Engineer: The target is a PqqD family protein from Bacillota: MLYDKEIPKLLNIKWRYEGEGEFIIYQHPITGMLDILNPVASIIFANCDGVNSVEDICSKIQSEYVDVDRDTINEDVCSFINYLIKEEILFLV

The starting design is a 63-residue minibinder: NNDDAVYFSKSDGFYTFQSLAEYAKATGDKKIIEKVKKMLERAIEKSKNEEVIEKLKKLLSQL

Computed backbone of the complex, before any changes:
């Protein structure tokens, strides 16, 4: 499990916003396939900048999804960040 | 706005529109399916990339 103070940072991979800024697409580094992130995953992805902590990212999502339980947000943020670490496209500062 | 809040999974794997659509189908819950359909329709309407549109339309047709 990640601690709230951990600071995630994406490696320099090619990605961009699509859908008028509502979601991100990126080229999967292993398969070369286009991955289309949902809106919440896109917020997490874009804020893995080496500055925002896990807590900061959770707060950002919470401000846009006011009716979602904070523990649910934290679990999804940590789960996605761990996935990105396993894919070797993200590290903790 | 709050209606655009899609299922945060308490388990790994719902990061993409693909995995979200698969979850919706697996539940069989009409409310979940309808929310995901609306998300897909919105994403299609706002997309300019033909490859993205094609992928999203395929997912939508499976719901």
């Amino acid at each position: 499990m990640l601690y709230d103070k951990e600071i995630p940072k994406l490696l320099n991979i090619k990605w961009r916003y699509e859908g008028e800024g509502e979601f991100i697409i990126y080229q999967h580094p292993i398969t070369g396939m286009l991955d289309i992130l949902n809106p919440v995953a896109s917020i997490i992805f874009a804020n893995c900048d080496g500055v925002n902590s896990v807590e900061d990212i959770c707060s950002k999502i919470q401000s846009e999804y006011v009716d979602v339980d904070r523990d649910t947000i934290n679990e999804d943020v940590c789960s996605f960040i761990n996935y990105l670490i396993k894919e070797e496209i993200l590290f903790l500062v | 706005n709050n209606d655009d809040a899609v299922y945060f999974s308490k388990s790994d794997g719902f990061y993409t529109f693909q995995s979200l659509a698969e979850y919706a189908k697996a539940t069989g819950d009409k409310k979940i399916i309808e929310k995901v359909k609306k998300m897909l329709e919105r994403a299609i309407e706002k997309s300019k990339n033909e490859e993205v549109i094609e992928k999203l339309k395929k997912l939508l047709s499976q719901l």

How does it sit?

Analyst: All structures and binding effects here are computed rather than measured, so they may be mistaken. In the binder's opening loop, F8 rests in a largely hydrophobic patch around target V40, I61, Y65 and V68, while Y15 lies against target S79, F80 and Y83. The backbones of binder Y15 and F17 hydrogen-bond to those of target N38 and I36. The binder's second helix forms salt bridges with target E22, and its third covers target I25, L34 and I36.

Engineer: What does F17M do, in the binder's first helix?

Analyst: It is predicted to be deleterious. The phenylalanine touches target F23, I36, L37, N38 and P39, whereas the methionine variant cannot be placed reliably. In this sequence, the rigid ring may help seat the helix.

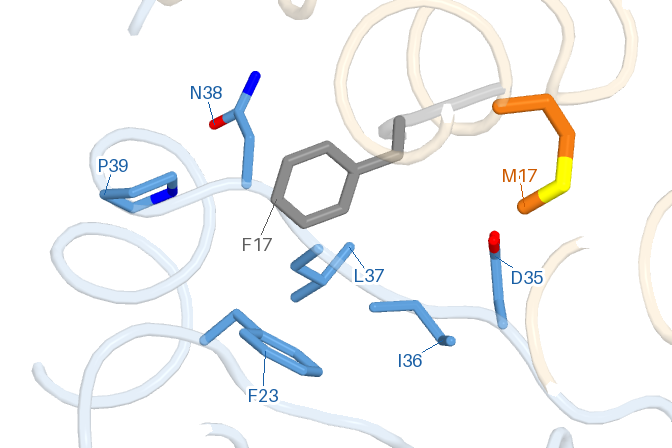
Binder F17M beside target F23 and I36 to P39, with the old side chain gray, the new one orange and target residues blue. Only one of the repeated predictions is pictured each time, with dashes for its possible hydrogen bonds; the text goes by what most predictions agree on, which may be fewer bonds.

Engineer: And F17M together with E51F?

Analyst: This pair is also predicted to be deleterious. Binder E51, in the third helix, originally leans on target L34. The variant has no dependable pose, so the new ring's contacts are unknown, but it does not rescue F17M.

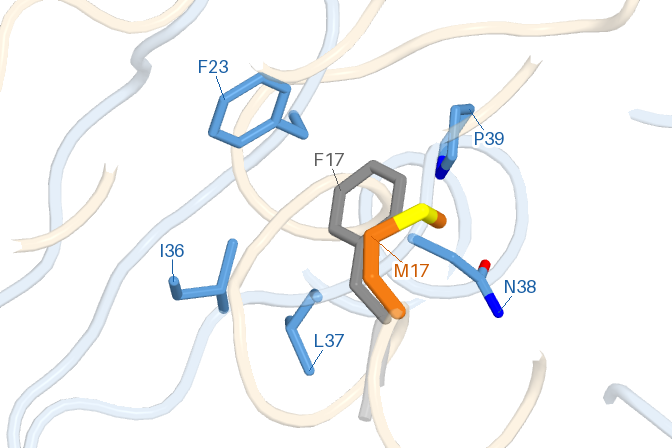
Binder F17M near target F23 and I36 to P39, with the variant laid onto the earlier pose.

Engineer: What about F8N with F17H?

Analyst: The prediction is deleterious, with no clear binding arrangement. Both swaps put polar groups where phenylalanines cover hydrophobic target surface, a plausible cost, though their effects cannot be separated.

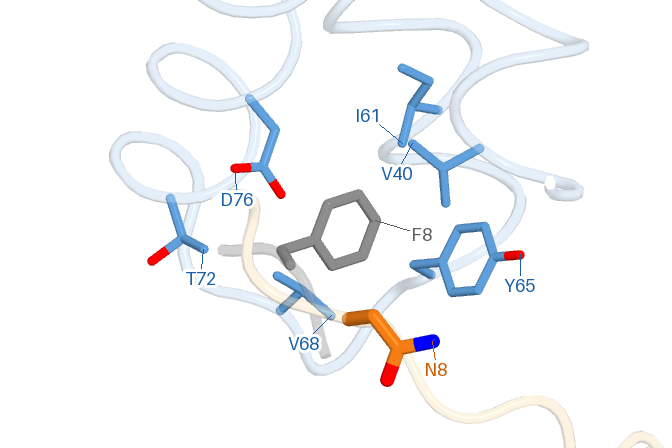
Binder F8N near target V40, I61, Y65 and V68.

Engineer: How does F8L fare alone?

Analyst: It is predicted to be neutral. Leucine keeps target V40 and D76 but no longer reaches I61, Y65, V68 or T72, while binder N2 gains a hydrogen bond to target D67. The full ring seems dispensable. The starting design remains the parent sequence.

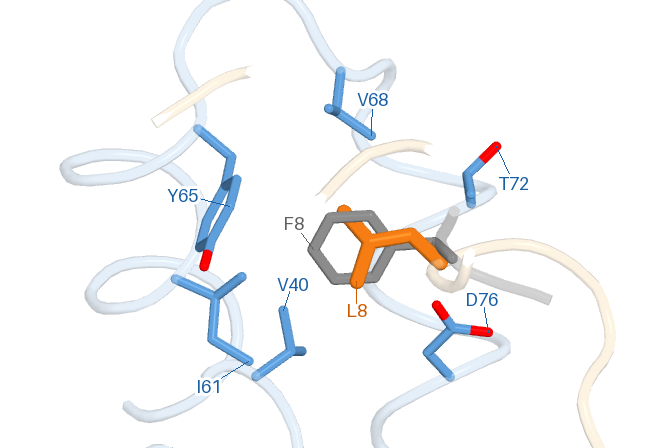
Binder F8L near target V40, Y65 and D76.

Engineer: What happens with K10Y and V52Y?

Analyst: Together they are predicted to be deleterious. Binder K10, in the opening loop, only grazes target E75 and D76, while V52, in the third helix, nestles against target F23, I25 and I36. Tyrosine might crowd that site, but there is no trustworthy pose to show which swap matters.

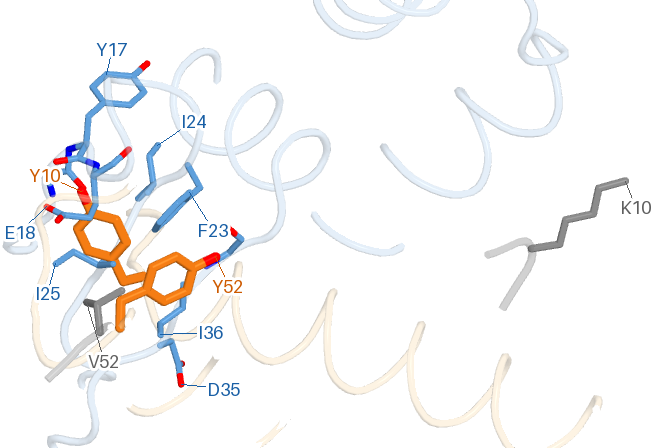
The binder's V52Y and K10Y variant laid onto the earlier pose, with target F23, I25 and I36.

Engineer: And S47A, in the loop after the second helix?

Analyst: That swap is predicted to be beneficial, and it enters the parent sequence. Serine rests against target E18, while alanine just brushes E18, G19 and F23. The contacts do not explain the gain, though shedding a hydroxyl near the target's F23 ring may help.

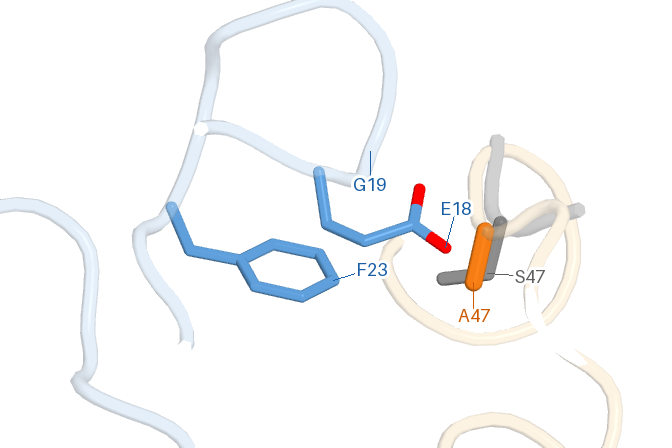
Binder S47A near target E18, G19 and F23.

Engineer: On that background, what do F17M and L20N do?

Analyst: They are predicted to be strongly beneficial, and both carry forward. Methionine preserves the packing against target F23, I36, L37 and N38, and the backbone bond to I36. Further along the first helix, asparagine hydrogen-bonds to target N38, which leucine hardly reached. Elsewhere, binder S9 loses its backbone bond to target D76, and binder Y15 loses a bond to target N38 while keeping their backbone pairing.

Matching an amide with an amide is a plausible source of the gain. However, L20N is never tried alone, and S47A is now present, so the credit stays with the pair.

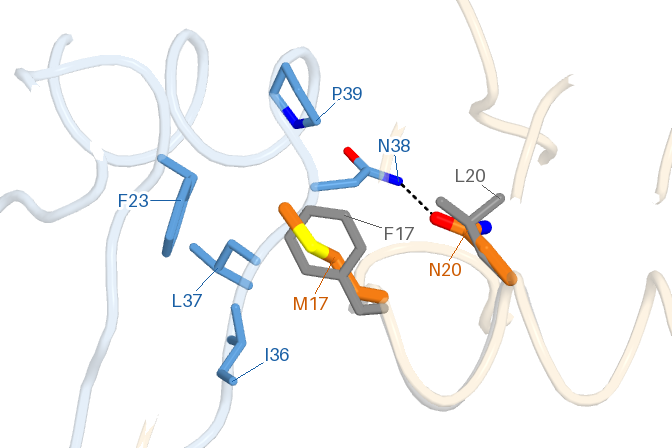
Binder F17M and L20N near target F23, I36 and N38.

Engineer: How about N2Y with K55M?

Analyst: A strongly deleterious effect is predicted. Near the binder's N-terminus, N2 hydrogen-bonds to target E64. Tyrosine instead lies against target V40, Y65, V68 and I73 and bonds to D76. The pose shifts, and binder Y7 loses its hold on target V40, Y65 and V68, suggesting that the tyrosines compete for one patch. In the third helix, M55 keeps target I36 and adds L34, but its own effect is unresolved.

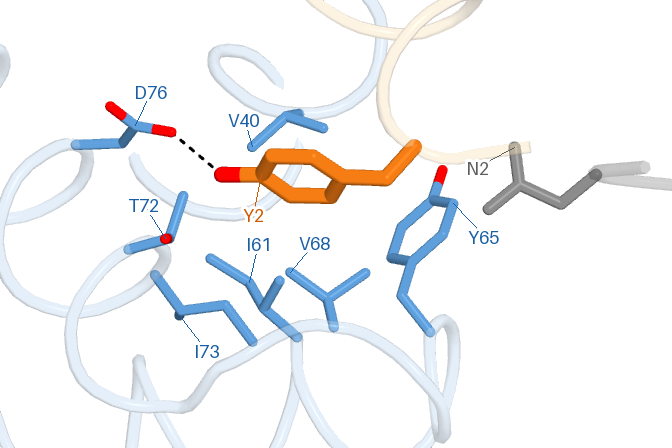
Binder N2Y near target V40, Y65, V68 and D76, with the old binder laid onto the new pose.

Engineer: What comes of A5L and K10Y, both in the opening loop?

Analyst: They too are predicted to be strongly deleterious. Binder A5 touches target Y65, but leucine finds no lasting contact, and Y10 merely skims target D76, as lysine does. Binder Y7 also loses target V40 and V68, so the added bulk may disturb how the loop lies.

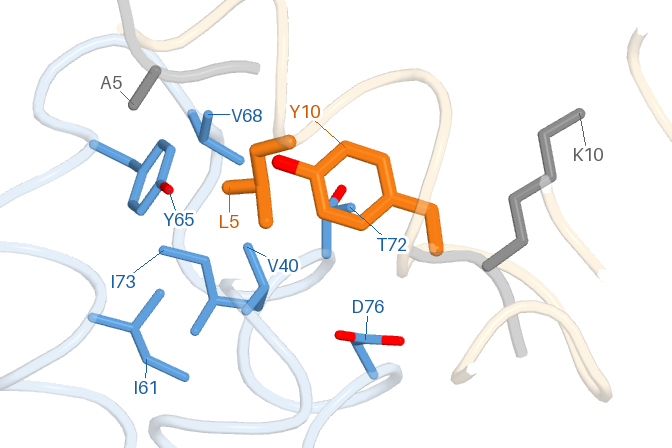
Binder K10Y and A5L with target V40, Y65, V68 and D76.

Engineer: And K10G with Y15F?

Analyst: This trial is predicted to be neutral, so neither swap is kept. The glycine backbone bonds to target D76 and S79. Phenylalanine gives up tyrosine's hydrogen bonds to target S79, but still sits against S79, F80 and Y83 and adds A41. Binder F8 gains contacts as A5 and Y7 lose some. The hydroxyl looks expendable, although glycine could be compensating.

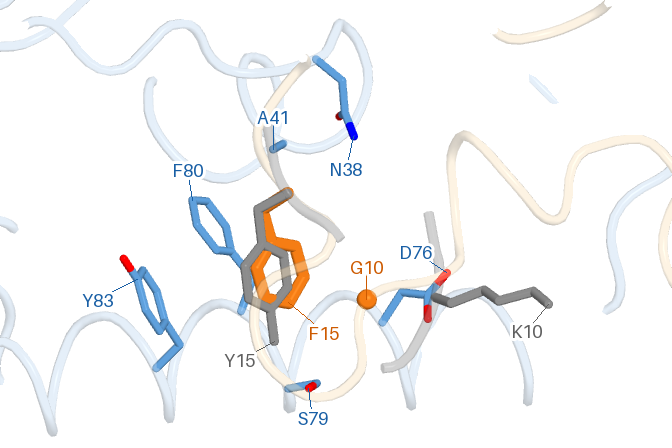
Binder Y15F and K10G near target D76, S79, F80 and Y83.

Engineer: What does Y15H do by itself?

Analyst: It is predicted to be strongly deleterious, and the binder's placement becomes uncertain. Histidine is smaller and more polar than tyrosine or phenylalanine, so it probably covers target F80 and Y83 poorly.

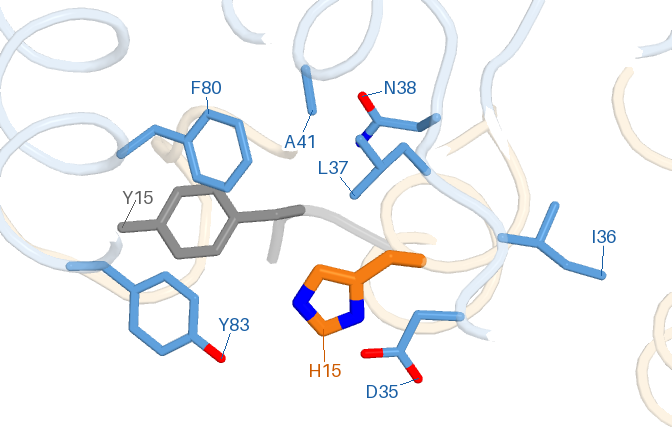
Binder Y15H near target N38, F80 and Y83, with the variant laid onto the earlier pose.

Engineer: And N2F with Y15V?

Analyst: Again the prediction is strongly deleterious, without a reliable pose. Phenylalanine cannot reproduce binder N2's side-chain bonds to target E64, and valine is probably too short to span target F80 and Y83. That fits a need for a large ring at binder position 15, though either swap could contribute.

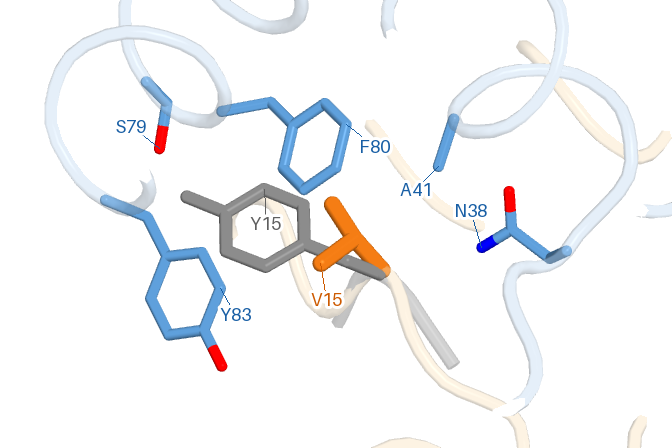
Binder Y15V near target S79, F80 and Y83.

Engineer: What about K48S, between the second and third helices?

Analyst: It is predicted to be neutral and is not retained. The backbone bond to target E18 persists, and serine adds a side-chain bond to it, alongside some reshuffling of the opening loop's contacts. The extra bond may do little more than replace one to water.

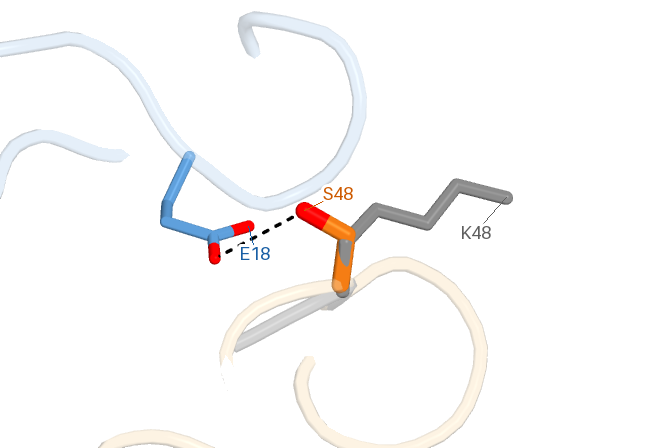
Binder K48S beside target E18.

Engineer: How does F14G fare, in the loop before the first helix?

Analyst: The swap is predicted to be beneficial and joins the parent sequence. Either residue bonds to target N38 through its backbone, and the ring has no packing partner on the target. Unchanged contacts leave the gain unexplained, but glycine may let the loop turn more easily.

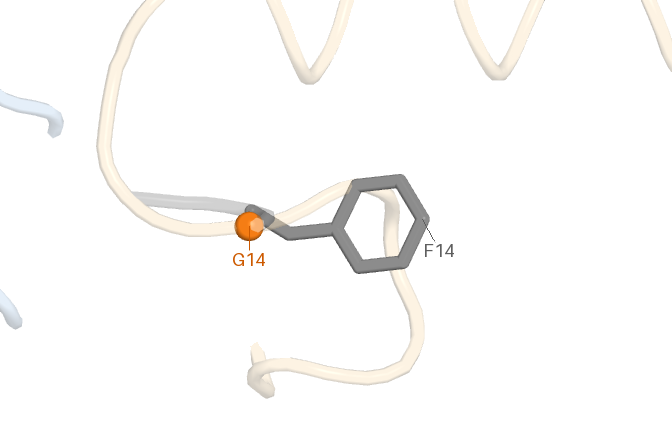
Close-up of binder F14G, with no target residue near enough to be drawn.

Engineer: And V52A?

Analyst: Its predicted effect is neutral, so valine stays. Valine presses against target F23 and I25, whereas alanine only lightly meets I25, L34 and I36. Binder N49 and E51 pick up target I25 and L34, respectively, perhaps offsetting the loss.

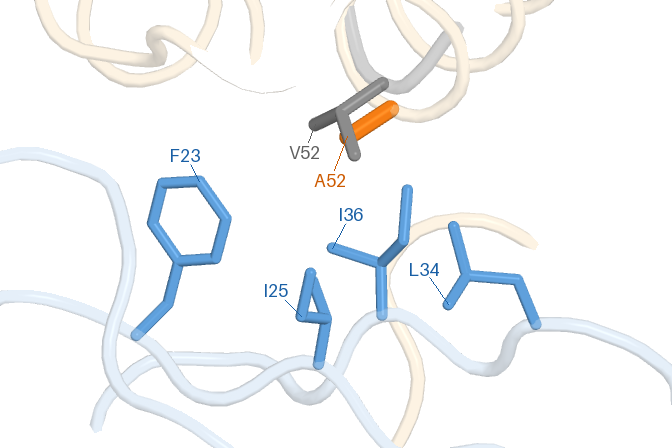
Binder V52A near target F23, I25, L34 and I36.

Engineer: What does R42N do in the second helix?

Analyst: It is predicted to be neutral, leaving the parent sequence unchanged. Arginine's packing and salt bridge with target E22 give way to a hydrogen bond. Binder K46 also loses its bridge to target E20, and binder A5 its contact with target Y65. These charge pairs seem to add little.

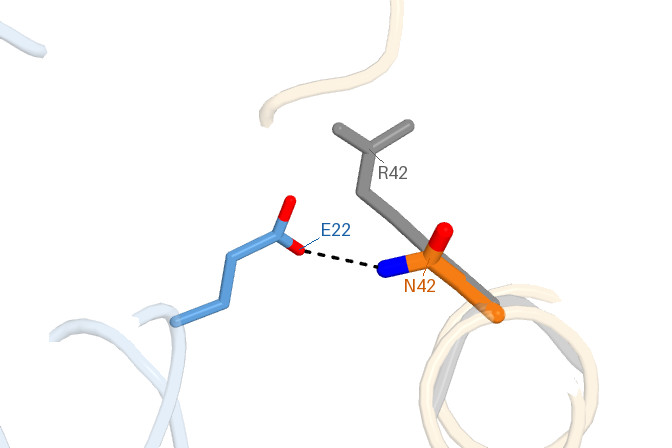
Binder R42N beside target E22.

Engineer: And K48S, now with F14G present?

Analyst: Once more it is predicted to be neutral and is left out. Serine keeps the backbone bond to target E18 and adds its hydroxyl bond, with no evident advantage.

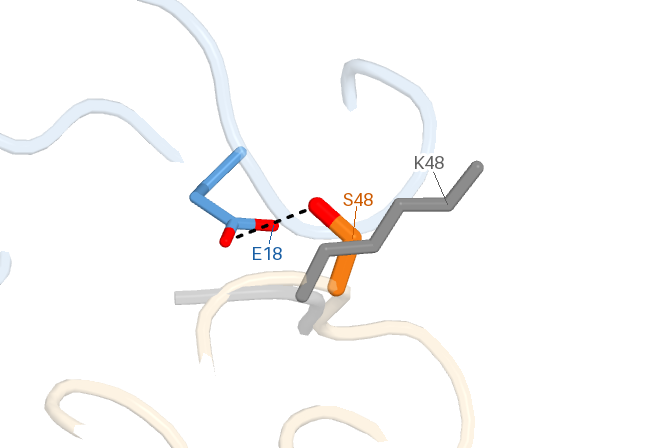
Binder K48S next to target E18.

Engineer: Which design ranks highest overall?

Analyst: The one carrying F14G, F17M, L20N and S47A: NNDDAVYFSKSDGGYTMQSNAEYAKATGDKKIIEKVKKMLERAIEKAKNEEVIEKLKKLLSQL

Together these swaps are predicted to be strongly beneficial relative to the start, and the interface is modelled with confidence.

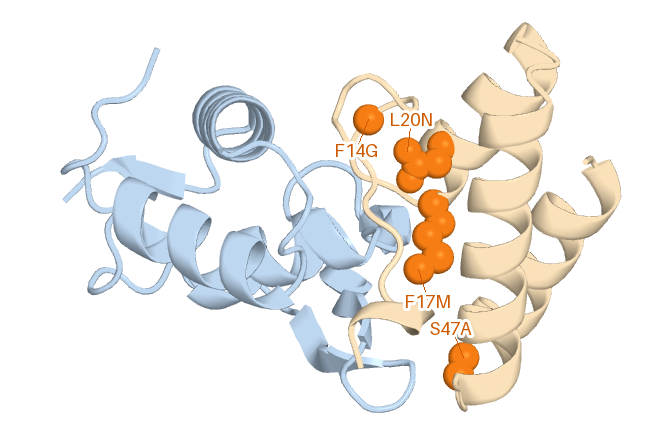
The final complex, with the target pale blue, the binder pale orange and side chains that differ from the start as orange spheres.

Engineer: So what does this target want from a binder?

Analyst: The predictions favor backbone pairing of binder positions 15 and 17 with target N38 and I36, and a large aromatic ring at 15 against target F80 and Y83. Position 17 suits a hydrophobic side chain, with methionine favored only in the company of binder N20, which bonds to target N38, and binder A47. Small residues do well at 14 and 47, namely glycine and alanine. The target's V40, Y65 and V68 patch takes a hydrophobic group, supplied in the best design by binder Y7. Binder positions 42 and 48 tolerate smaller polar residues, and 52 tolerates alanine.

The predictions disfavor histidine at binder position 15. On the less direct evidence of paired swaps, they also argue against valine there, polar replacements at both 8 and 17, and extra bulk at 2, 5, 10 or 52.